Designing a minibinder against an Acetobacteraceae outer membrane protein

A glutamate near the start of the target chain marks one edge of this binding site, offering a negative charge beside a largely nonpolar surface. The target is an outer membrane protein from Acetobacteraceae, or possibly one domain of it, and the binder is a helical miniprotein of 72 residues.

Target sequence: MENRTYLVFFDWDKSTLTDRARAIVAVAAQASTNTQTTRIEVNGYTDNSASHPGPQGEHYNQELSLRRAQTIKAELVRDGVPGPAIDIHGFGDANPLVPTGPNTREAQNRRVEIILH

Starting binder: QDPDYYPNTPEKRKLMRELVKAYRKLRGKKLKKGSPLVRAAFIYASVYKNGQQPENVSVEFLRRVLKALKAQ

In silico complex, binder last:
Amino acid sequence: MENRTYLVFFDWDKSTLTDRARAIVAVAAQASTNTQTTRIEVNGYTDNSASHPGPQGEHYNQELSLRRAQTIKAELVRDGVPGPAIDIHGFGDANPLVPTGPNTREAQNRRVEIILH
Amino acid sequence: QDPDYYPNTPEKRKLMRELVKAYRKLRGKKLKKGSPLVRAAFIYASVYKNGQQPENVSVEFLRRVLKALKAQ
Repeated sequence: MENRTYLVFFDWDKSTLTDRARAIVAVAAQASTNTQTTRIEVNGYTDNSASHPGPQGEHYNQELSLRRAQTIKAELVRDGVPGPAIDIHGFGDANPLVPTGPNTREAQNRRVEIILH
Repeated sequence: QDPDYYPNTPEKRKLMRELVKAYRKLRGKKLKKGSPLVRAAFIYASVYKNGQQPENVSVEFLRRVLKALKAQ
């Protein structure tokens, strides 16, 4: 019942991987082959500091969060994980890891959660 | 390139061990209420159990999530 979770972080307004993020993804990929992992969930998020107020900012953050998840999936595939085992989701600024006030840059919220099932 | 870097100190590692211990006591139990801090505690506990260092999280925030988890 316990899922393995890994966190990778992104710079503000970026979906590119840092060297540290690549190292974490490699560890997650290796763990998926060393355990009885049947599905990998890749959930992308942003902080709530949008470049545009209102619905356009929500849409932009949704798209950015999905791009982050897509980037992590591509890296997992490069590291040997079968693509069909990976489900990606973009959640925008929903479900912050660190609660903040509005329009706040928070590095802990600019993240992808990799969950091995 | 982590602009909000928080180093891994002995205190942070101790807090993480305490977090995992508290998480294990709650595994399988019905929680009194869900909160963002309790969800964060579960995520950080899993991250640490998997061998990942919880970089870029402050000791101050970890104390908050541990307190929230122990209040369950």

All structures and outcomes here are computed, and none has been checked by experiment.

At the start, the binder's Tyr23, Arg27 and Lys49 gather around that glutamate, Glu2. The binder's second helix lays Ile43 and Tyr44 against target Leu7 and Leu97, while its Ser46, Val47 and Asn50 follow the target strand around Thr5. The next binder loop reaches target Arg20 and Gln108, and Phe61, in the third helix, rests on target Val98 and Pro99.

Each step is compared with the baseline, the best design so far. Its replacements are carried forward only if they improve on that design.

Step 1. Asp2→Leu/Asn50→His/Val57→Ala has a negative predicted effect. His50 still touches target Arg4 but lacks the asparagine's hydrogen bond to the Thr5 backbone and its contact with Tyr6. Ala57 hardly reaches target Gln108, where valine rested, and binder position 2 has no stable partner in either form. The losses at 50 and 57 could both contribute.

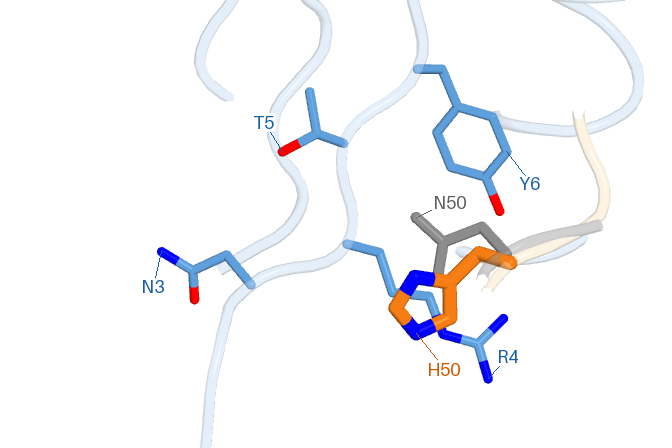
Asn50→His beside target Arg4, Thr5 and Tyr6, with the old side chain gray, the new one orange and target residues blue. Only one of the repeated predictions is pictured each time, with dashes for its possible hydrogen bonds; some don't hold up in repeat predictions, and the text doesn't count them.

Step 2. Asp2→Val/Pro3→Arg/Val47→Tyr is predicted to be severely damaging. The first two positions stay clear of the target. Val47 fits against target Thr5, Tyr6 and Leu7, whereas tyrosine reaches over to Leu7 and Phe9. The large ring may unsettle the helix on the strand, since binder Ser46 also loses its bond to target Asn3.

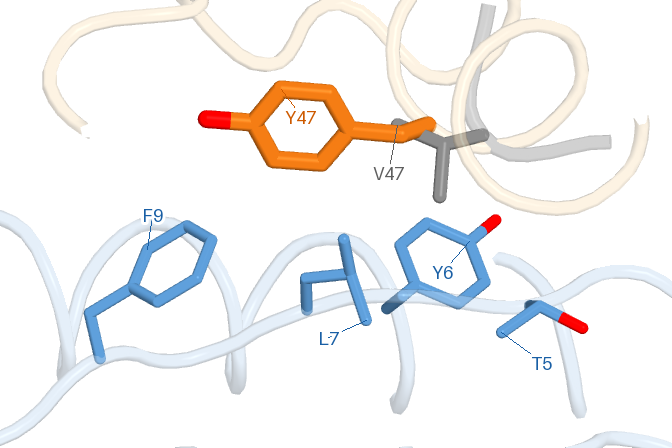
Val47→Tyr with target Thr5, Tyr6, Leu7 and Phe9.

Step 3. With Tyr23→Lys/Phe61→Val, predicted binding is weaker. Lys23 trades the tyrosine's hydrogen bond to target Glu2 for a salt bridge, but binder Arg27 loses its own, so one charge pair merely replaces another. Val61 keeps target Val98 and gives up Pro99, which the broader ring also covered.

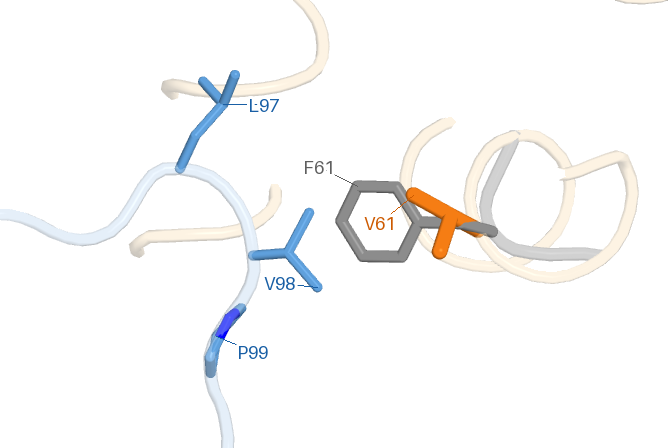
Phe61→Val with target Leu97, Val98 and Pro99.

Step 4. Ile43→Ala/Tyr44→Phe/Ser46→Lys is expected to hurt badly. The binder can no longer be placed reliably, so only the old contacts are informative. The replacements remove nonpolar bulk from over target Leu7 and Leu97, a hydroxyl suited to bonding with Gln108, and a serine bonded to the target backbone. Their effects cannot be separated.

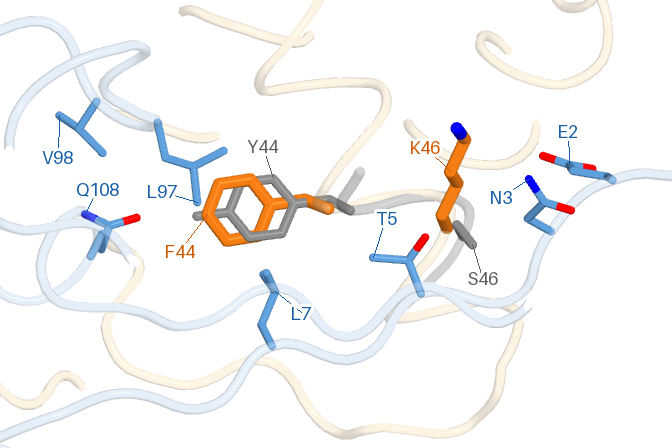
Tyr44→Phe/Ser46→Lys with target Asn3, Thr5, Leu7, Leu97 and Gln108.

Step 5. Ala40→Ser/Lys49→Arg has a positive predicted effect, and both replacements enter the baseline. Ala40 only grazes target Leu97, while serine adds a hydrogen bond to its backbone for very little extra volume. Arg49 preserves the lysine's salt bridge with target Glu2. The new bond is a plausible source of the gain, though the arginine may share the credit.

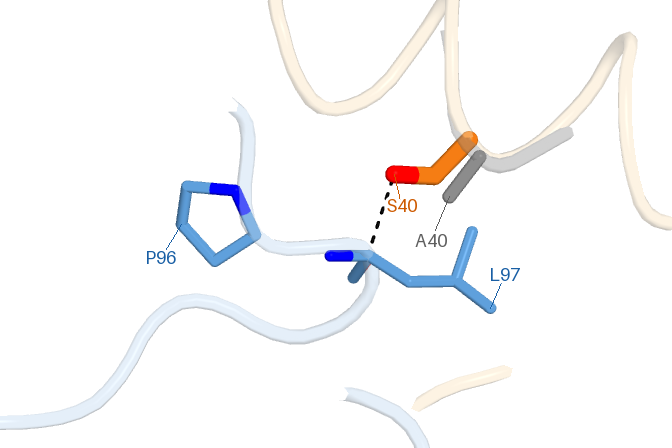
Ala40→Ser with target Pro96 and Leu97.

Step 6. For Ser40→Ala/Ser46→Trp, the predicted effect is strongly negative. Both serines hydrogen-bond to the target backbone, at Leu97 and Thr5 respectively. Ala40 now simply touches Leu97, and Trp46 lies against target Arg4 and Thr5. Contacts gained elsewhere, including a salt bridge from binder Asp4 to target Arg110, evidently do not compensate.

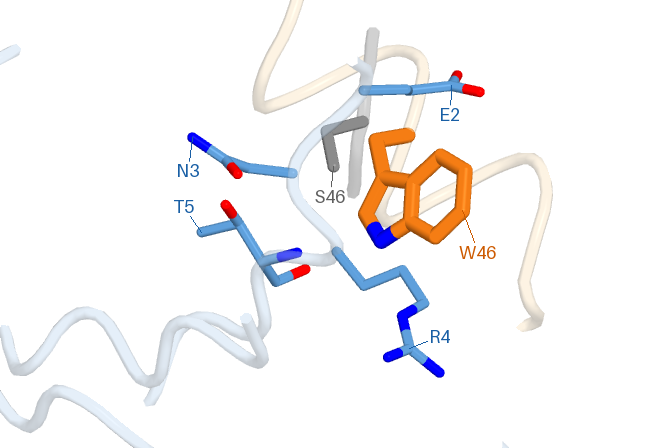
Ser46→Trp with target Glu2, Asn3, Arg4 and Thr5.

Step 7. Ser46→Trp/Val65→Arg makes predicted binding much weaker. No dependable arrangement of the complex emerges. Ser46 had bonded to target Thr5, while Val65, in the third helix, had no lasting target contact. A charge there might disturb the binder's own fold, but that is conjecture.

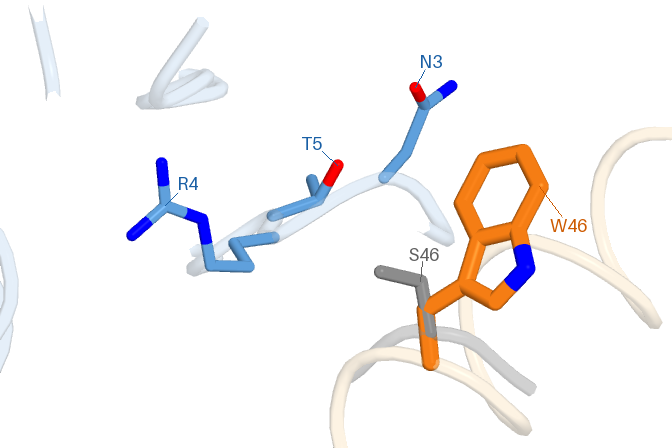
Ser46→Trp with target Asn3, Arg4 and Thr5.

Step 8. Ile43→Leu/Ser46→Trp is predicted to be highly damaging. Leu43 retains the isoleucine's partners, target Leu7 and Leu97, and adds Thr5. Trp46 leans on target Glu2 in place of the serine's backbone bond. Hydrogen bonds from binder Asn50 to target Arg4 and from binder Glu55 to target Gln108 also vanish, suggesting that the pair alters how the binder sits.

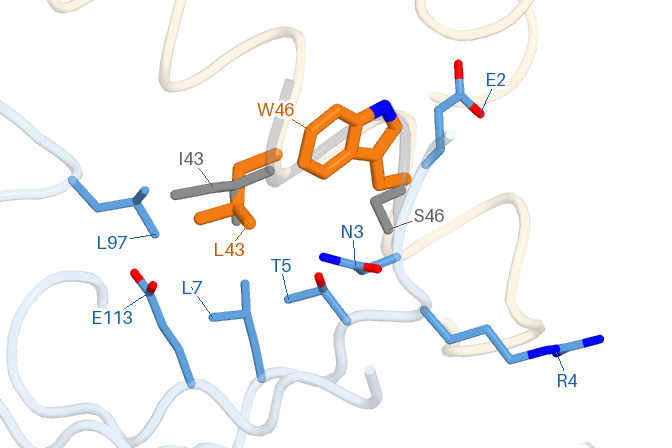
Ile43→Leu/Ser46→Trp with target Glu2, Thr5, Leu7 and Leu97.

Step 9. Val47→Phe/Glu55→Tyr is expected to hurt. Phe47 gains target Ile24 but leaves Thr5, which tyrosine at this position also abandoned. Tyr55 lies against target Phe9 and Arg20 but, being neutral, cannot keep the glutamate's salt bridge to the arginine. The backbone bond to target Gln108 goes too.

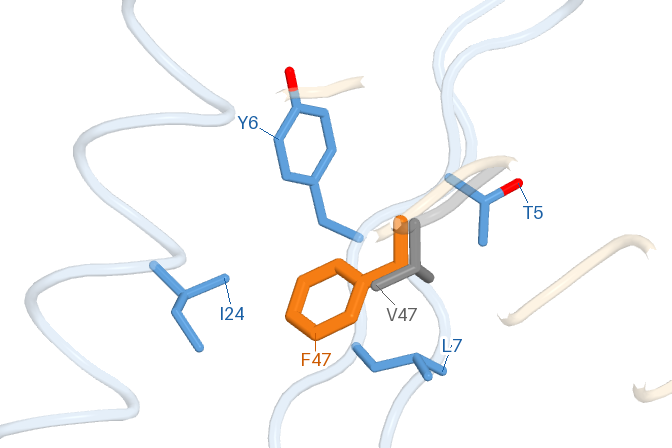
Val47→Phe with target Thr5, Tyr6, Leu7 and Ile24.

Step 10. Ser46→Gln/Phe61→Leu is predicted to be tolerated, with essentially no change, and the baseline stands. Like serine, Gln46 hydrogen-bonds to target Thr5. Leu61 touches only target Val98, where phenylalanine spanned Leu97 to Pro99. Gains elsewhere, such as binder Tyr44 meeting target Leu7, may offset the smaller footprint.

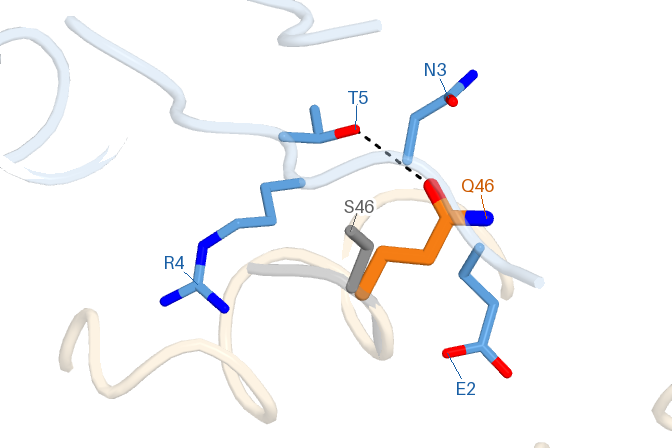
Ser46→Gln with target Glu2, Asn3, Arg4 and Thr5.

Step 11. With Asp2→Asn/Gln53→Glu/Val57→Leu, predicted binding is stronger, and all three join the baseline. Asn2 reaches target Ala107, whereas aspartate had no regular partner. Position 53 still only brushes target Arg20, and Leu57 rests on Gln108 as valine did. Binder Tyr44 regains target Leu7, and the backbone of binder Asn56 bonds to Gln108. The loop may be better seated, but no single replacement can claim the gain.

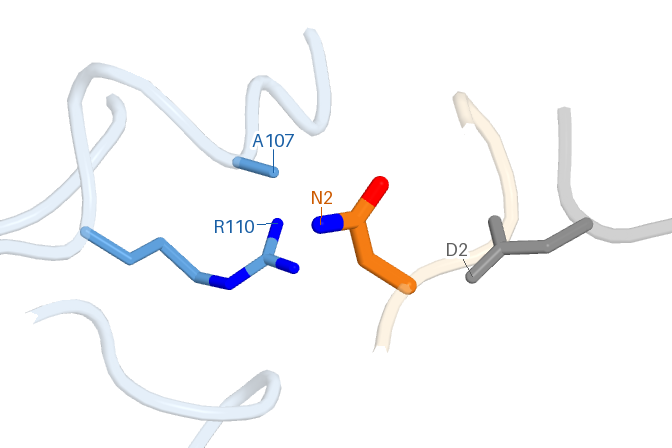
Asp2→Asn with target Ala107 and Arg110, the old binder superimposed on the new pose.

Step 12. The predicted effect of Ile43→Ala/Asn56→His is negative. His56 keeps the backbone bond to target Gln108 and adds packing against Phe9, Ala107 and Gln108. Ala43, however, loses target Leu7 and scarcely meets Leu97. Hollowing out this central hydrophobic contact probably costs more than the loop gains.

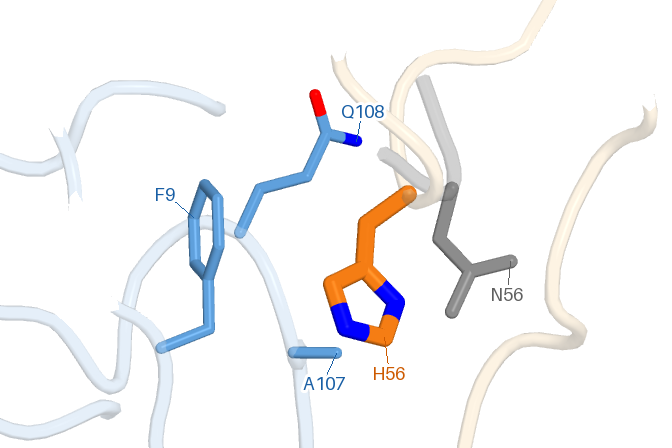
Asn56→His with target Phe9, Ala107 and Gln108.

Step 13. Tyr23→Trp/Tyr44→Phe/Glu53→Met is expected to hurt greatly. Trp23 makes fuller contact with target Glu2, and position 53 remains marginal. Phe44 holds on to target Leu7 and Leu97 but has no hydroxyl for Gln108, which also loses its bond to the backbone of binder Glu55. The missing hydroxyl is the leading suspect, although this replacement, as in step 4, comes with others.

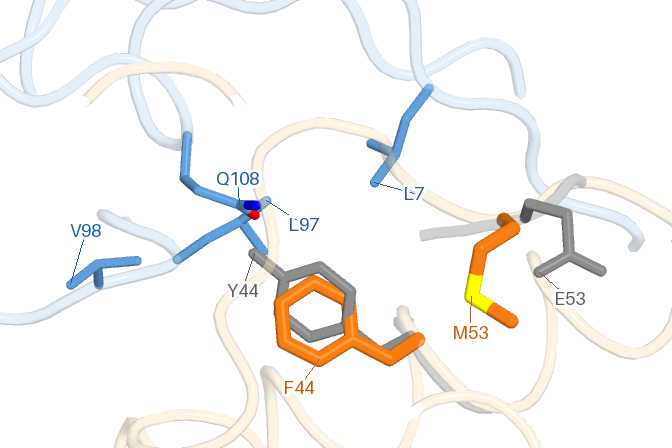
Tyr44→Phe/Glu53→Met with target Leu7, Leu97, Val98 and Gln108.

Step 14. Predicted binding is far weaker with Arg49→Met/Glu53→Ser/Leu57→Lys. Arg49 formed a salt bridge with target Glu2, and neutral methionine finds no lasting partner. Lys57 largely withdraws from target Gln108, where leucine sat, while position 53 changes little. The binder thus appears to loosen at both ends of the site.

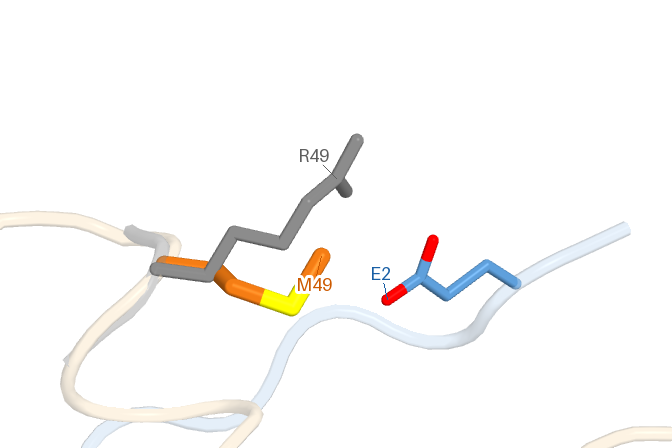
Arg49→Met with target Glu2.

Step 15. Ser46→Trp/Glu53→Thr is predicted to be advantageous, and the pair enters the baseline. Trp46 exchanges the serine's bonds to the backbone of target Asn3 and Thr5 for packing against Asn3. Thr53 bonds through its backbone to target Arg20, which glutamate only skimmed, and binder Gln52 and Pro54 settle onto target Leu7 and Phe9. Tryptophan also featured in the large losses of steps 6 to 8, with different partners each time. Its value may depend on the surrounding sequence, or the tighter loop may outweigh its cost.

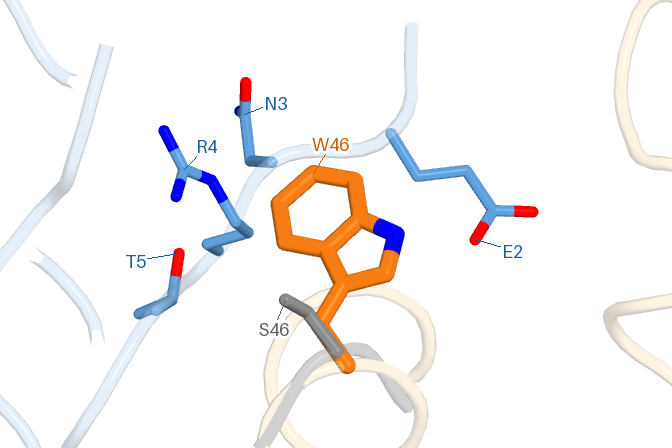
Ser46→Trp with target Glu2, Asn3, Arg4 and Thr5.

Step 16. Asn2→Arg/Leu57→Phe has a strongly negative predicted effect. Binder position 2 has no persistent contact in this baseline or after replacement. Phe57 leaves target Gln108 for Leu7 and Phe9, while binder Tyr44 and Gln52 lose Leu7 and binder Pro54 loses Phe9. The ring seems to compete for surface that its neighbours already cover.

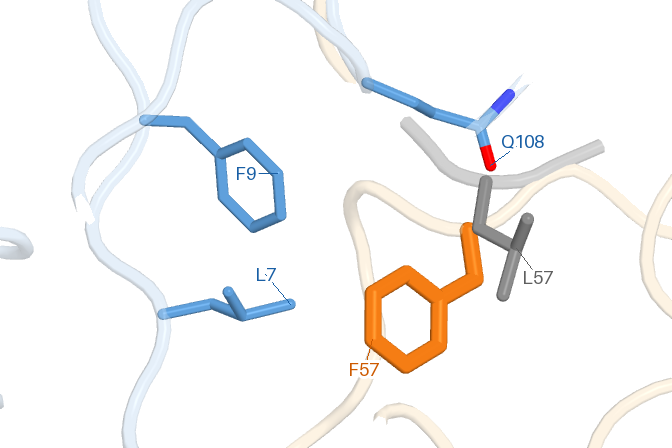
Leu57→Phe with target Leu7, Phe9 and Gln108.

Step 17. Arg27→Lys/Trp46→Gln/Phe61→Leu weakens predicted binding. Lys27 keeps the salt bridge to target Glu2 without the arginine's packing. Gln46 bonds to target Thr5 instead of covering Asn3, and Leu61 retains Val98 but loses Leu97 and Pro99. Since Gln46 and Leu61 together were tolerated in step 10, the cost may lie in losing Arg27 or Trp46, or in the changed background.

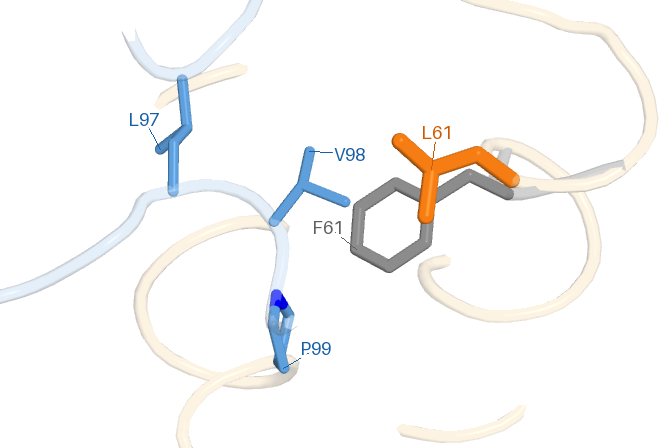
Phe61→Leu with target Leu97, Val98 and Pro99.

Step 18. Asn2→Gln/Tyr23→Gln is predicted to be damaging. Neither amide at binder position 2 holds on to the target. Tyr23 both lies against target Glu2 and hydrogen-bonds to it, while glutamine does neither, and binder Arg27 loses its packing there too. The ring probably helps organize the side chains around the glutamate.

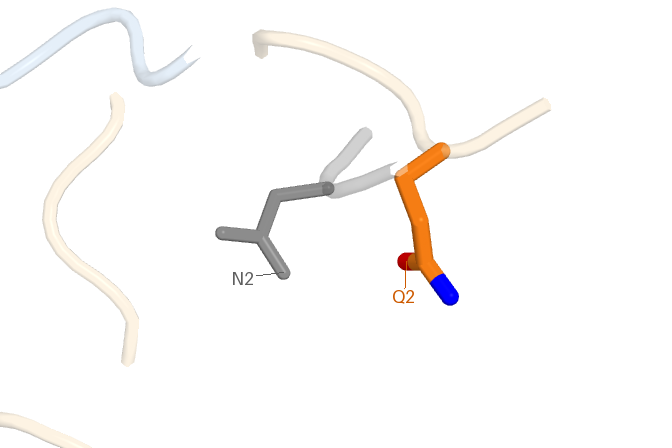
Asn2→Gln, the old binder superimposed on the new pose, with no target residue near enough to draw.

Step 19. Leu37→Arg/Leu57→Ala is expected to hurt severely. Leu37, in the second helix, touches target Pro99, and arginine gives up that nonpolar contact. Ala57 is too short to do more than graze target Gln108, as in step 1. Binder Ser40 also loses its packing on target Leu97, and binder Glu55 its bond to Gln108, suggesting that this whole flank loosens.

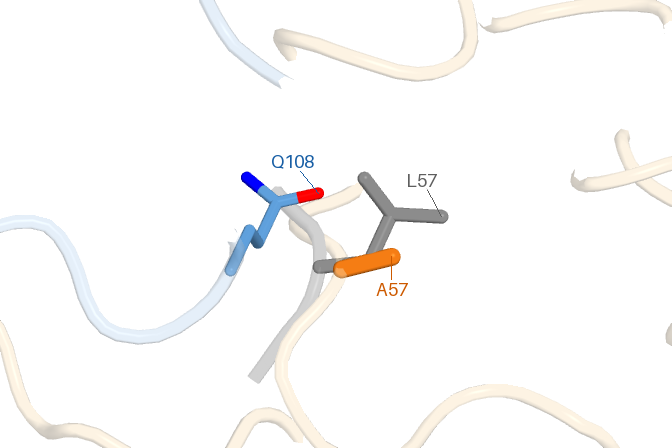
Leu57→Ala with target Gln108.

The best design overall is the baseline reached in step 15, and its predicted binding is far stronger than that of the starting binder. Its net changes are Asp2→Asn/Ala40→Ser/Ser46→Trp/Lys49→Arg/Gln53→Thr/Val57→Leu, and its interface is modelled with confidence.

Final binder: QNPDYYPNTPEKRKLMRELVKAYRKLRGKKLKKGSPLVRSAFIYAWVYRNGQTPENLSVEFLRRVLKALKAQ

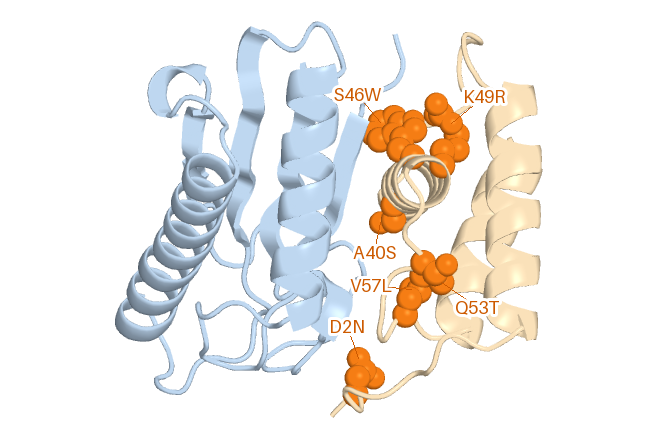
The whole final complex, with the target pale blue, the binder pale orange and side chains that differ from the start as orange spheres.

What does this target want from a binder? Because the replacements come in groups, preferences at single positions are inferences. At the centre, the predictions favor a helix that covers target Leu7 and Leu97, with a bulky aliphatic side chain at binder position 43, a compact valine at 47, and a tyrosine at 44 that also bonds to target Gln108. Small polar side chains, binder Ser40 and Asn50, tie that helix to the target backbone. Position 46 depends on context, accepting serine or glutamine in one setting and tryptophan in another.

At the edges, the predictions favor binder Tyr23 and arginines at 27 and 49 around target Glu2, an acidic residue at 55 opposite target Arg20, and nonpolar Leu37 and Phe61 over target Pro99. In the binder loop, they favor threonine at 53 and a medium-sized aliphatic residue such as leucine at 57. They argue against aromatic rings at 47 or 57, alanine at 43 or 57, positive charge at 37 or 57, and removing either the hydroxyl at 44 or the charge at 49.